# Side-chain swaps in a nanobody against a Blautia obeum HicB-like protein

A tryptophan on a helix marks the site examined here, on a HicB-like antitoxin domain-containing protein from Blautia obeum. Beside the helix lie loops and a strand bearing acidic residues. Every structure and outcome below was computed, and none rests on a binding measurement.

Target sequence: MNYCIVMKYSAKGNCYIVTVPDLPGCMADERTPNEAFENVKNVIQEWIDTAKTAGREVPEPSFGQDNF

Starting nanobody: QVQLVESGGGPVEAGGSLRLSCAASGRINRFYIMAWFRQAPGKEREFLSVLNLADGSTSIADSVKGRFTMSRDPAKITVYLQMNGLKPEDTAVYYCAAIRAFFAELAGEPKIYRDWGQGTQVTVSS

This is the structural model for those sequences.
């Protein structure tokens, strides 16, 4: 798994929200950053599995690669 | 994972009403959609309705629009299917299903749903 993730704190929800820019709709939240990081791996795999079941292409990782 | 338990099915006279419930537990949250399907004997599962847990928005199949309404208990993850004006053609096993809302346009596709309830029988007599 080599997708870029974006994690931010939501003060309104008092949680950390993770999105995956290359995988639209792939999102997770948890109370702590460690839990959010642990969970996002599973959510990415669920996204990929669902896309394959539906006959959808799985985008290659591209976001944030070498963009310093 | 997610557990789903349907209830509220049973026999009903034509023209009558039933309210089905689906209680969800486990690792389910606002990133999920919950849907109702039905399956009559010898037929494929038919999409009826879906609810987005994030904002409570619903979509309902044209075949039952005006007769069926989907809603949610605001205090817990329980969804309902209110079925009015029931017909013998509505006789089926009714299923609740859930999945993460990755692809909104696929909500009507039974094959993408990973979590299903056991189903509840609705039998409409004439």
């Amino acid at each position: 798994m080599n997708y870029c993730i974006v994690m931010k704190y939501s003060a309104k929800g008092n949680c950390y929200i993770v999105t995956v820019p290359d995988l639209p709709g792939c999102m997770a939240d948890e109370r702590t950053p460690n839990e959010a990081f642990e969970n996002v791996k599973n959510v990415i795999q669920e996204w990929i599995d669902t896309a394959k079941t539906a006959g959808r292409e799985v985008p290659e990782p591209s976001f944030g690669q070498d963009n310093f | 994972q997610v557990q789903l338990v349907e209830s509220g099915g049973g026999p009903v006279e034509a023209g009558g009403s039933l309210r089905l419930s689906c209680a969800a537990s486990g690792r389910i949250n606002r990133f999920y959609i919950m849907a109702w399907f039905r399956q009559a004997p010898g037929k494929e599962r038919e999409f009826l309705s879906v609810l987005n847990l994030a904002d409570g928005s619903t979509s309902i199949a044209d075949s039952v629009k005006g007769r069926f309404t989907m809603s949610r208990d605001p205090a817990k993850i329980t969804v309902y299917l209110q079925m009015n004006g029931l017909k013998p053609e509505d006789t089926a096993v009714y299923y609740c299903a859930a999945i993460r809302a990755f692809f909104a346009e696929l909500a009507g596709e039974p094959k993408i749903y990973r979590d299903w309830g056991q189903g509840t029988q609705v039998t409409v007599s004439s």

Residues are numbered sequentially along each chain, without an antibody scheme, and all swaps were in the binder. In the starting model, the binder's CDR3 loop covered the target helix around Trp47, while CDR1 met the target strand from Met27 to Glu30. Each variant was built on, and compared with, the best design so far, called the working design.

## R27H+F102A+F103Y

Arg27 in CDR1 formed a salt bridge with target Glu30. In CDR3, Phe102 lay against target Cys26, Val43, Glu46, Trp47 and Thr50, and Phe103 against Trp47, Thr50 and Ala51. Predicted affinity fell steeply, and the variant could not be placed reliably. Losing a charge pair, deleting a ring and adding a hydroxyl could each have contributed.

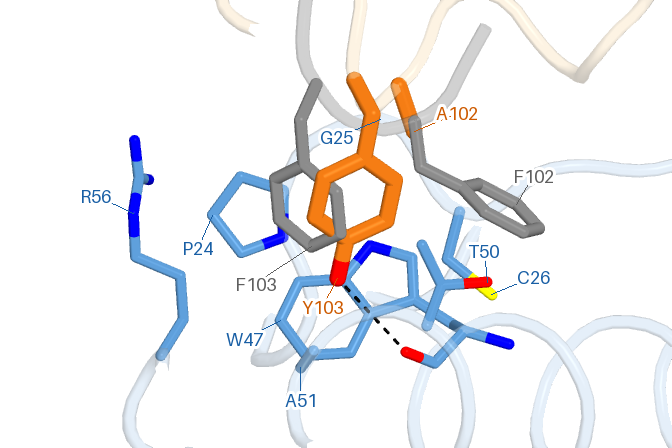
F102A and F103Y near target Cys26, Trp47 and Thr50, with old side chains in gray, new ones in orange and target residues in blue. In every panel, a dashed line is a polar contact in that particular model; a bond that most other predictions lack is treated as absent in the text.

## I99G

Ile99 in CDR3 only grazed target Thr50. Removing its side chain left the ranking essentially unchanged, and the starting design was retained. Gly99 made no lasting contact, and binder Glu105 stopped resting against target Arg56. The isoleucine apparently contributed little.

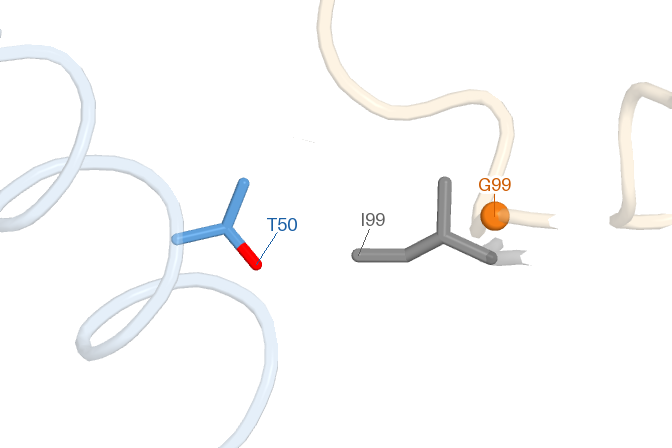
I99G beside target Thr50.

## F102N

This swap put a small amide in place of the CDR3 ring that spanned target Cys26 and the helix around Trp47. The variant ranked far lower and had no dependable binding mode. Asparagine probably could not cover this broad, largely nonpolar patch, where burying a polar group would also be costly.

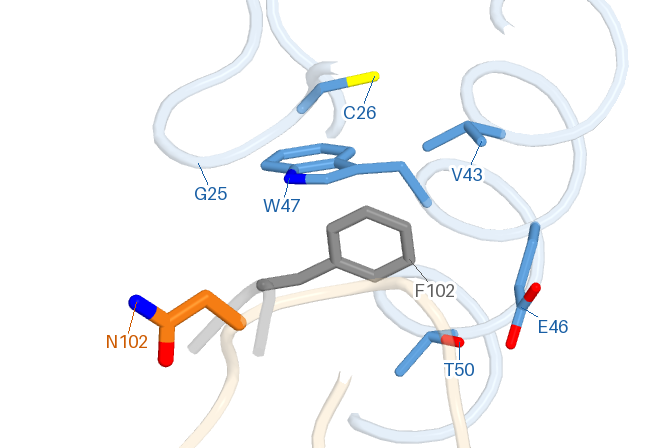
F102N among target Cys26, Val43, Glu46, Trp47 and Thr50.

## N29L+L106Q+R114N

Asn29 in CDR1 brushed target Asp29. In CDR3, Leu106 rested on target Ala54, and Arg114 lightly touched Glu46. Together the swaps were expected to hurt badly, and no credible complex emerged. The modest original contacts did not explain so large a loss, although the variant gave up both a nonpolar contact and a positive charge near an acid.

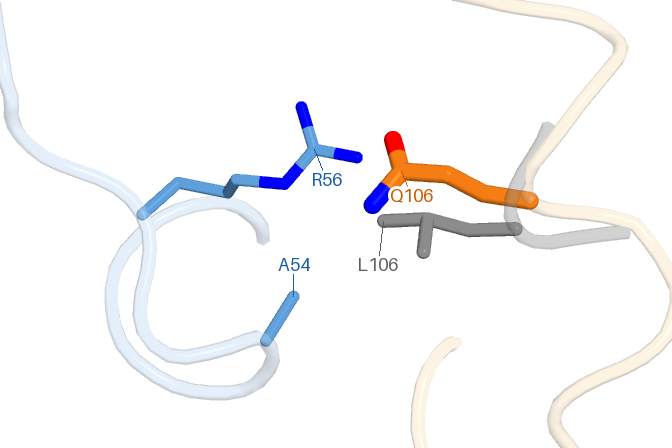
L106Q near target Ala54 and Arg56, with the variant laid onto the earlier design's pose.

## F102W

Phe102, seated between target Cys26 and the helix, was exchanged for a larger aromatic residue. Predicted affinity fell. Trp102 kept the helix contacts and hydrogen-bonded to the backbone of target Gly25, but lost Cys26, while binder Glu105 no longer lay against target Arg56. The indole seemed to fit less well than a phenyl ring, despite the added bond.

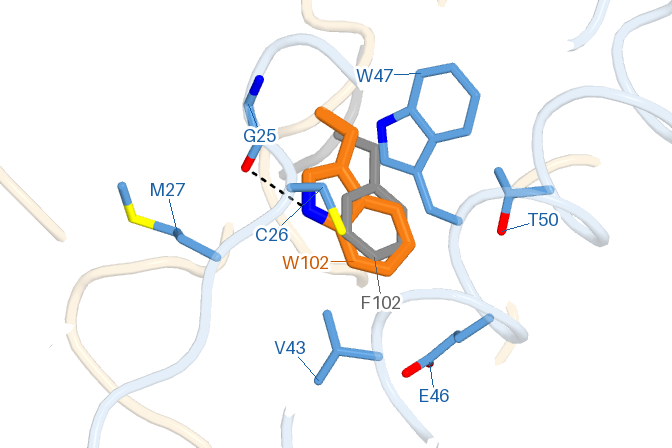
F102W near target Gly25, Cys26 and Trp47.

## R30H+K111Y+R114A

Arg30 in CDR1 made a salt bridge with target Asp29. In CDR3, Lys111 leaned on target Thr53, and Arg114 skimmed Glu46. The variant ranked lower. His30 offered Asp29 only a hydrogen bond, Tyr111 stayed on Thr53, and Ala114 had no stable partner. Binder Phe102 and Glu105 also lost packing against target Cys26 and Arg56, respectively. Stripping positive charge from beside an acidic surface was a plausible cause, though no swap was isolated.

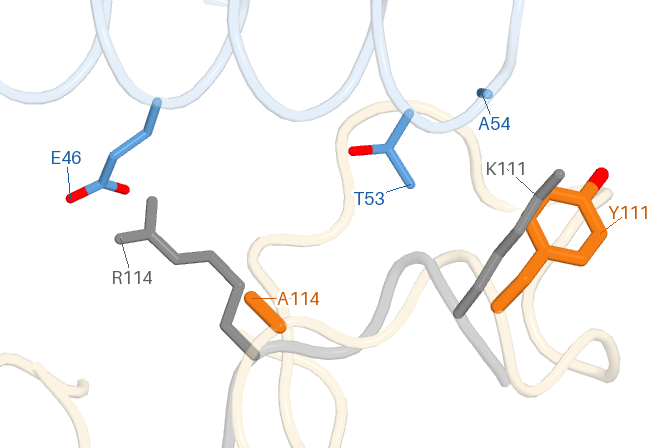
K111Y and R114A near target Glu46, Thr53 and Ala54.

## F31Y+I99G+K111V

Phe31 in CDR1 covered target Met27, Ala28 and Asp29, while in CDR3 Ile99 grazed target Thr50 and Lys111 met Thr53. Predicted affinity rose, and this variant became the working design.

Tyr31 kept the strand packing and added a hydrogen bond to target Asp29. Val111 reached Ala54 as well as Thr53, and Gly99 had no regular partner. Binder Leu106 took over from Glu105 in packing against target Arg56. I99G had been neutral alone, which pointed to the other swaps or to the combination.

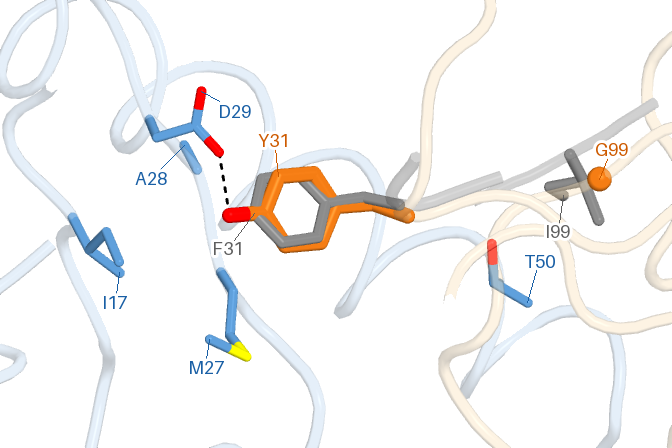
F31Y and I99G with target Met27, Ala28, Asp29 and Thr50.

## R100G

Arg100 in CDR3 lay on target Val43 and formed a salt bridge with Glu46. Its replacement by glycine was expected to help, and the swap was carried forward.

Gly100 made no persistent contact, but CDR1 gained several. Binder Tyr32 hydrogen-bonded to target Glu46, Asn29 bonded to the backbone of target Met27, and Arg30 settled against target Asp29. The long arginine may have kept CDR1 from seating closely, so that its salt bridge cost more than it supplied.

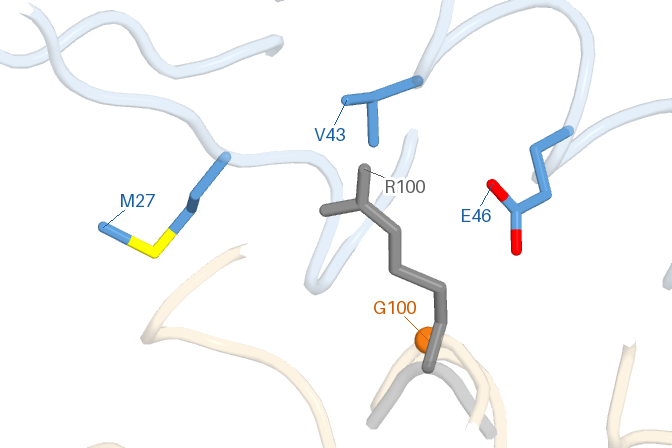
R100G near target Met27, Val43 and Glu46.

## Y31F

This reversion removed the hydroxyl through which Tyr31, lying along the target strand, bonded to Asp29. Predicted affinity held level, and the working design kept tyrosine. Phe31 still covered target Met27, Ala28 and Asp29 and also reached Ile17. The ring therefore appeared to matter more than the hydrogen bond.

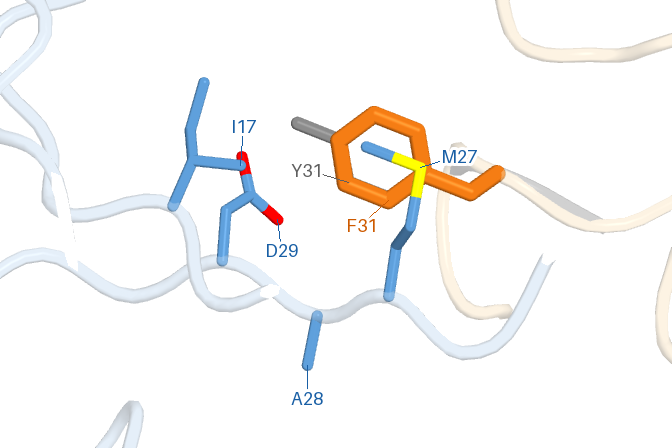
Y31F against target Ile17, Met27, Ala28 and Asp29.

## Y31N+G100R+I112L

Tyr31 covered the target strand, Gly100 had no steady partner, and Ile112 in CDR3 rested on target Thr50. This variant ranked far below the working design.

Asn31 still bonded to target Asp29 but packed only against Met27, and Leu112 hardly reached Thr50. Arg100 recovered its contacts with target Val43 and Glu46, and Phe102 touched Cys26 again. However, binder Tyr32 lost Glu46 and Asn29 lost its backbone bond. That pattern fitted competition between Arg100 and CDR1, although the other swaps may have added to the loss.

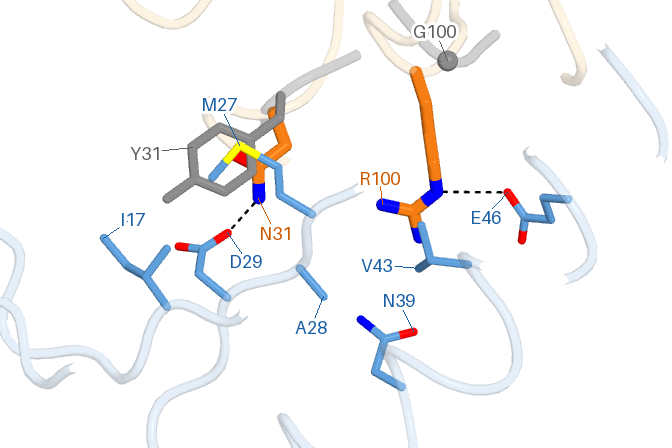
Y31N and G100R near target Met27, Asp29, Val43 and Glu46.

## Y31A+Y32K+F102D

Tyr31 lay on the target strand, Tyr32 packed against and bonded to target Glu46, and Phe102 spanned Gly25 and the helix. Replacing all these rings brought a large fall in predicted affinity, with no trustworthy placement of the binder. Much packing surface was removed at once, and Asp102 would have put a negative charge near target Glu46.

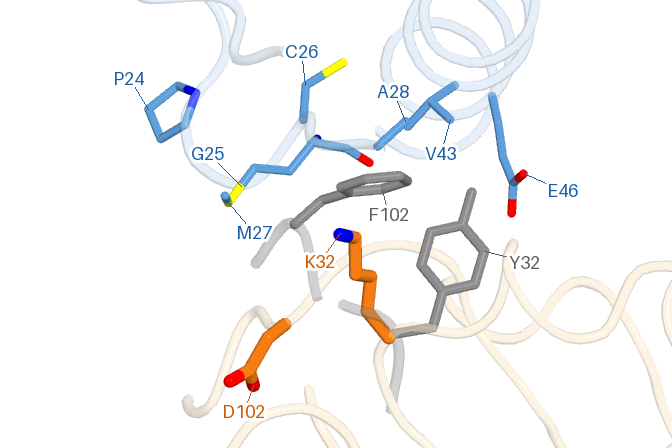
F102D and Y32K near target Gly25, Val43 and Glu46, with the variant laid onto the earlier design's pose.

## N52D+A101N+A104P

Asn52 in CDR2 and Ala104 in CDR3 had no consistent target contact, and Ala101 only brushed target Gly25. The variant ranked higher and became the working design.

The new residues engaged the target no more than the old ones had. Elsewhere, binder Phe102 regained target Cys26, and the backbone of Val111 hydrogen-bonded to target Thr53. The benefit was presumably indirect. Proline may have stiffened CDR3 in a suitable shape, but no swap could be credited individually.

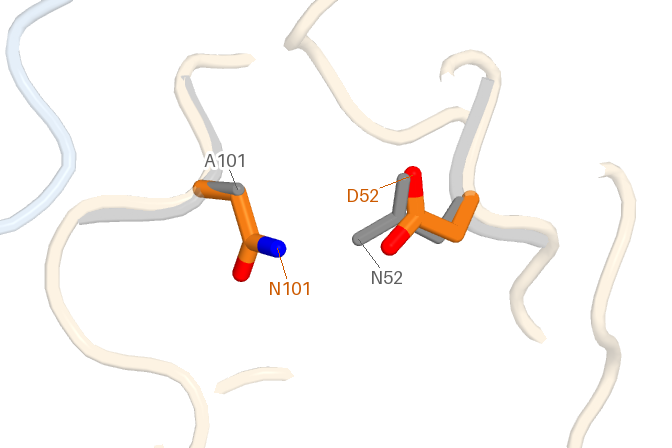
A101N and N52D, with no target residue close enough to be drawn.

## Y31H+F102W+R114Y

Tyr31 sat on the target strand, and Phe102 bridged the target's Gly25–Cys26 loop and helix. By this stage Arg114 packed against target Glu46 and formed a salt bridge with it. Predicted affinity fell sharply.

His31 kept the bond to target Asp29 but packed only on Met27. Trp102 again bonded to Gly25 and lost Cys26. Tyr114 touched Glu46 without pairing with its charge, and binder Tyr32 no longer packed there. F102W had been unfavorable alone, and the other losses probably compounded it.

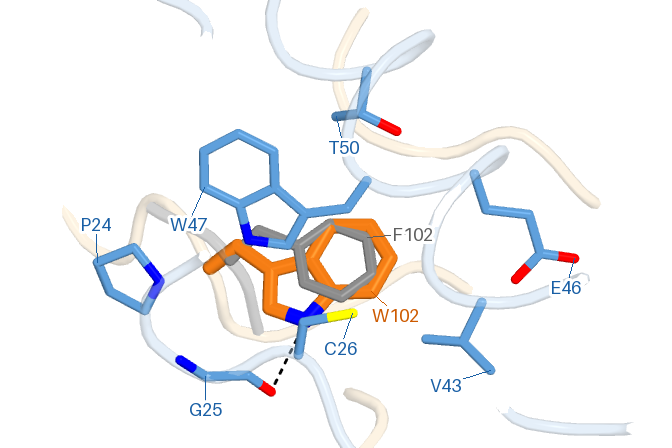
F102W near target Gly25, Cys26, Glu46 and Trp47.

## R30Y+F103Y+I112S

Arg30 was paired with target Asp29, Phe103 contacted target Trp47, Thr50, Ala51 and Arg56, and Ile112 lay on Thr50. These swaps were expected to hurt severely, and the binding mode became uncertain. Each removed a charge pair or made a nonpolar contact more polar. F103Y had now appeared twice in much poorer variants, but never alone.

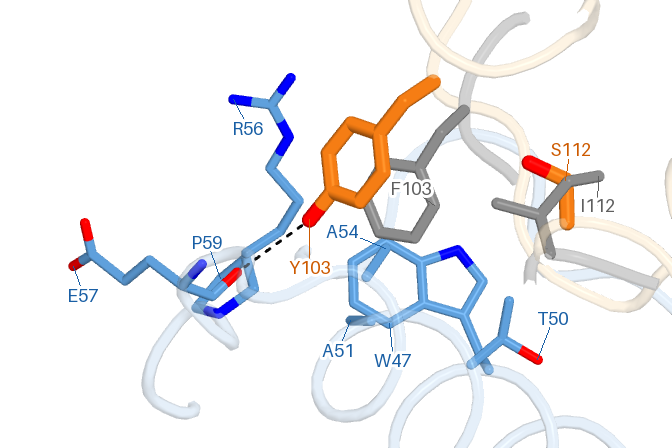
F103Y and I112S near target Trp47, Thr50, Ala51 and Arg56.

## Y31L

An aliphatic side chain replaced the CDR1 tyrosine that covered target Met27, Ala28 and Asp29. The variant ranked lower. Leu31 touched the same residues without the hydrogen bond. Binder Asn29 lost its bond to target Met27, Arg30 its packing on Asp29, and Phe102 its contact with Gly25. Because phenylalanine had been tolerated, the likelier cause was the loss of a flat ring that helped seat the loop.

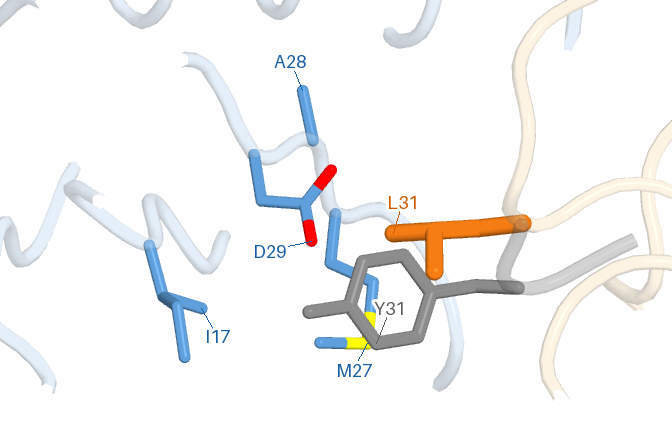
Y31L against target Ile17, Met27, Ala28 and Asp29.

## V111K

Val111 in CDR3 touched target Ala54 and bonded through its backbone to Thr53. Restoring lysine made no appreciable difference to predicted affinity, and valine was retained. Lys111 packed on both target residues, without the backbone bond. Each swap in F31Y+I99G+K111V had thus looked neutral when made or reversed alone, suggesting that their gain came from small combined effects or depended on the background.

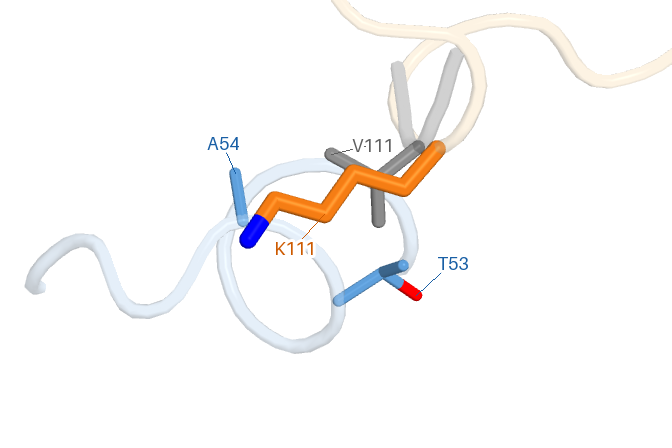
V111K beside target Thr53 and Ala54.

## F102L

Leucine replaced the ring that contacted target Gly25, Cys26, Val43, Glu46, Trp47 and Thr50. Predicted affinity fell a long way, and no reliable complex was obtained. Hydrophobic character alone was evidently insufficient, and the patch seemed to require the breadth and flatness of a phenyl ring.

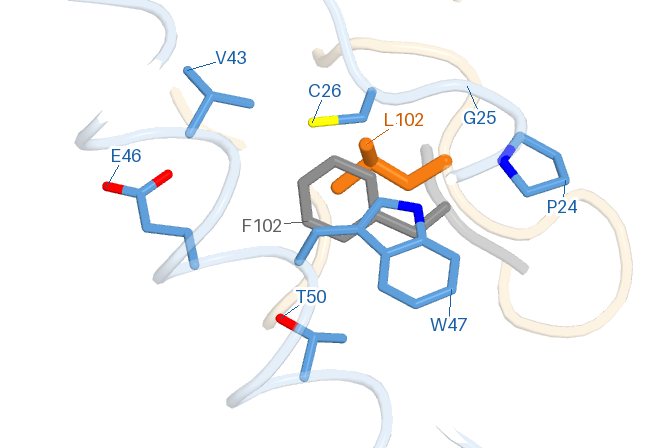
F102L among target Gly25, Cys26, Val43 and Trp47.

## The resulting design and what the target favors

The best design carried F31Y+N52D+I99G+R100G+A101N+A104P+K111V. It ranked far higher than the starting nanobody, and its interface was predicted with confidence.

Final nanobody: QVQLVESGGGPVEAGGSLRLSCAASGRINRYYIMAWFRQAPGKEREFLSVLDLADGSTSIADSVKGRFTMSRDPAKITVYLQMNGLKPEDTAVYYCAAGGNFFPELAGEPVIYRDWGQGTQVTVSS

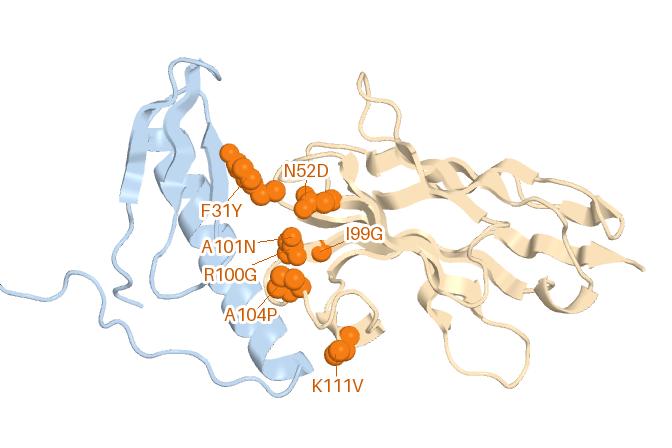
The final complex, with the target in pale blue, the binder in pale orange and side chains that differ from the start as orange spheres.

The predictions most clearly favored phenylalanine at binder position 102, between the target's Gly25–Cys26 loop and the Trp47 helix. Position 31 was best served by tyrosine or phenylalanine, lying along target Met27 to Asp29. Glycine was preferred to arginine at 100, apparently leaving room for binder Tyr32 to reach target Glu46. Position 111 accepted valine or lysine, and 99 needed no side chain. Asp52, Asn101 and Pro104 were favored as a set, probably through loop shape.

Other preferences rested on combined swaps or modelled contacts and were less certain. Binder Arg27, Arg30 and Arg114 paired with target Glu30, Asp29 and Glu46, respectively, and binder Glu105 with target Arg56. Binder Asn29 bonded to the target strand's backbone, while nonpolar Phe103, Leu106 and Ile112 covered the target from Trp47 to Arg56.

The predictions argued against smaller, polar or bulkier residues at 102, leucine at 31, arginine at 100 and, more tentatively, removal of the arginines facing the target's acids. Across the series, close fit appeared to count for more than any single added hydrogen bond or salt bridge.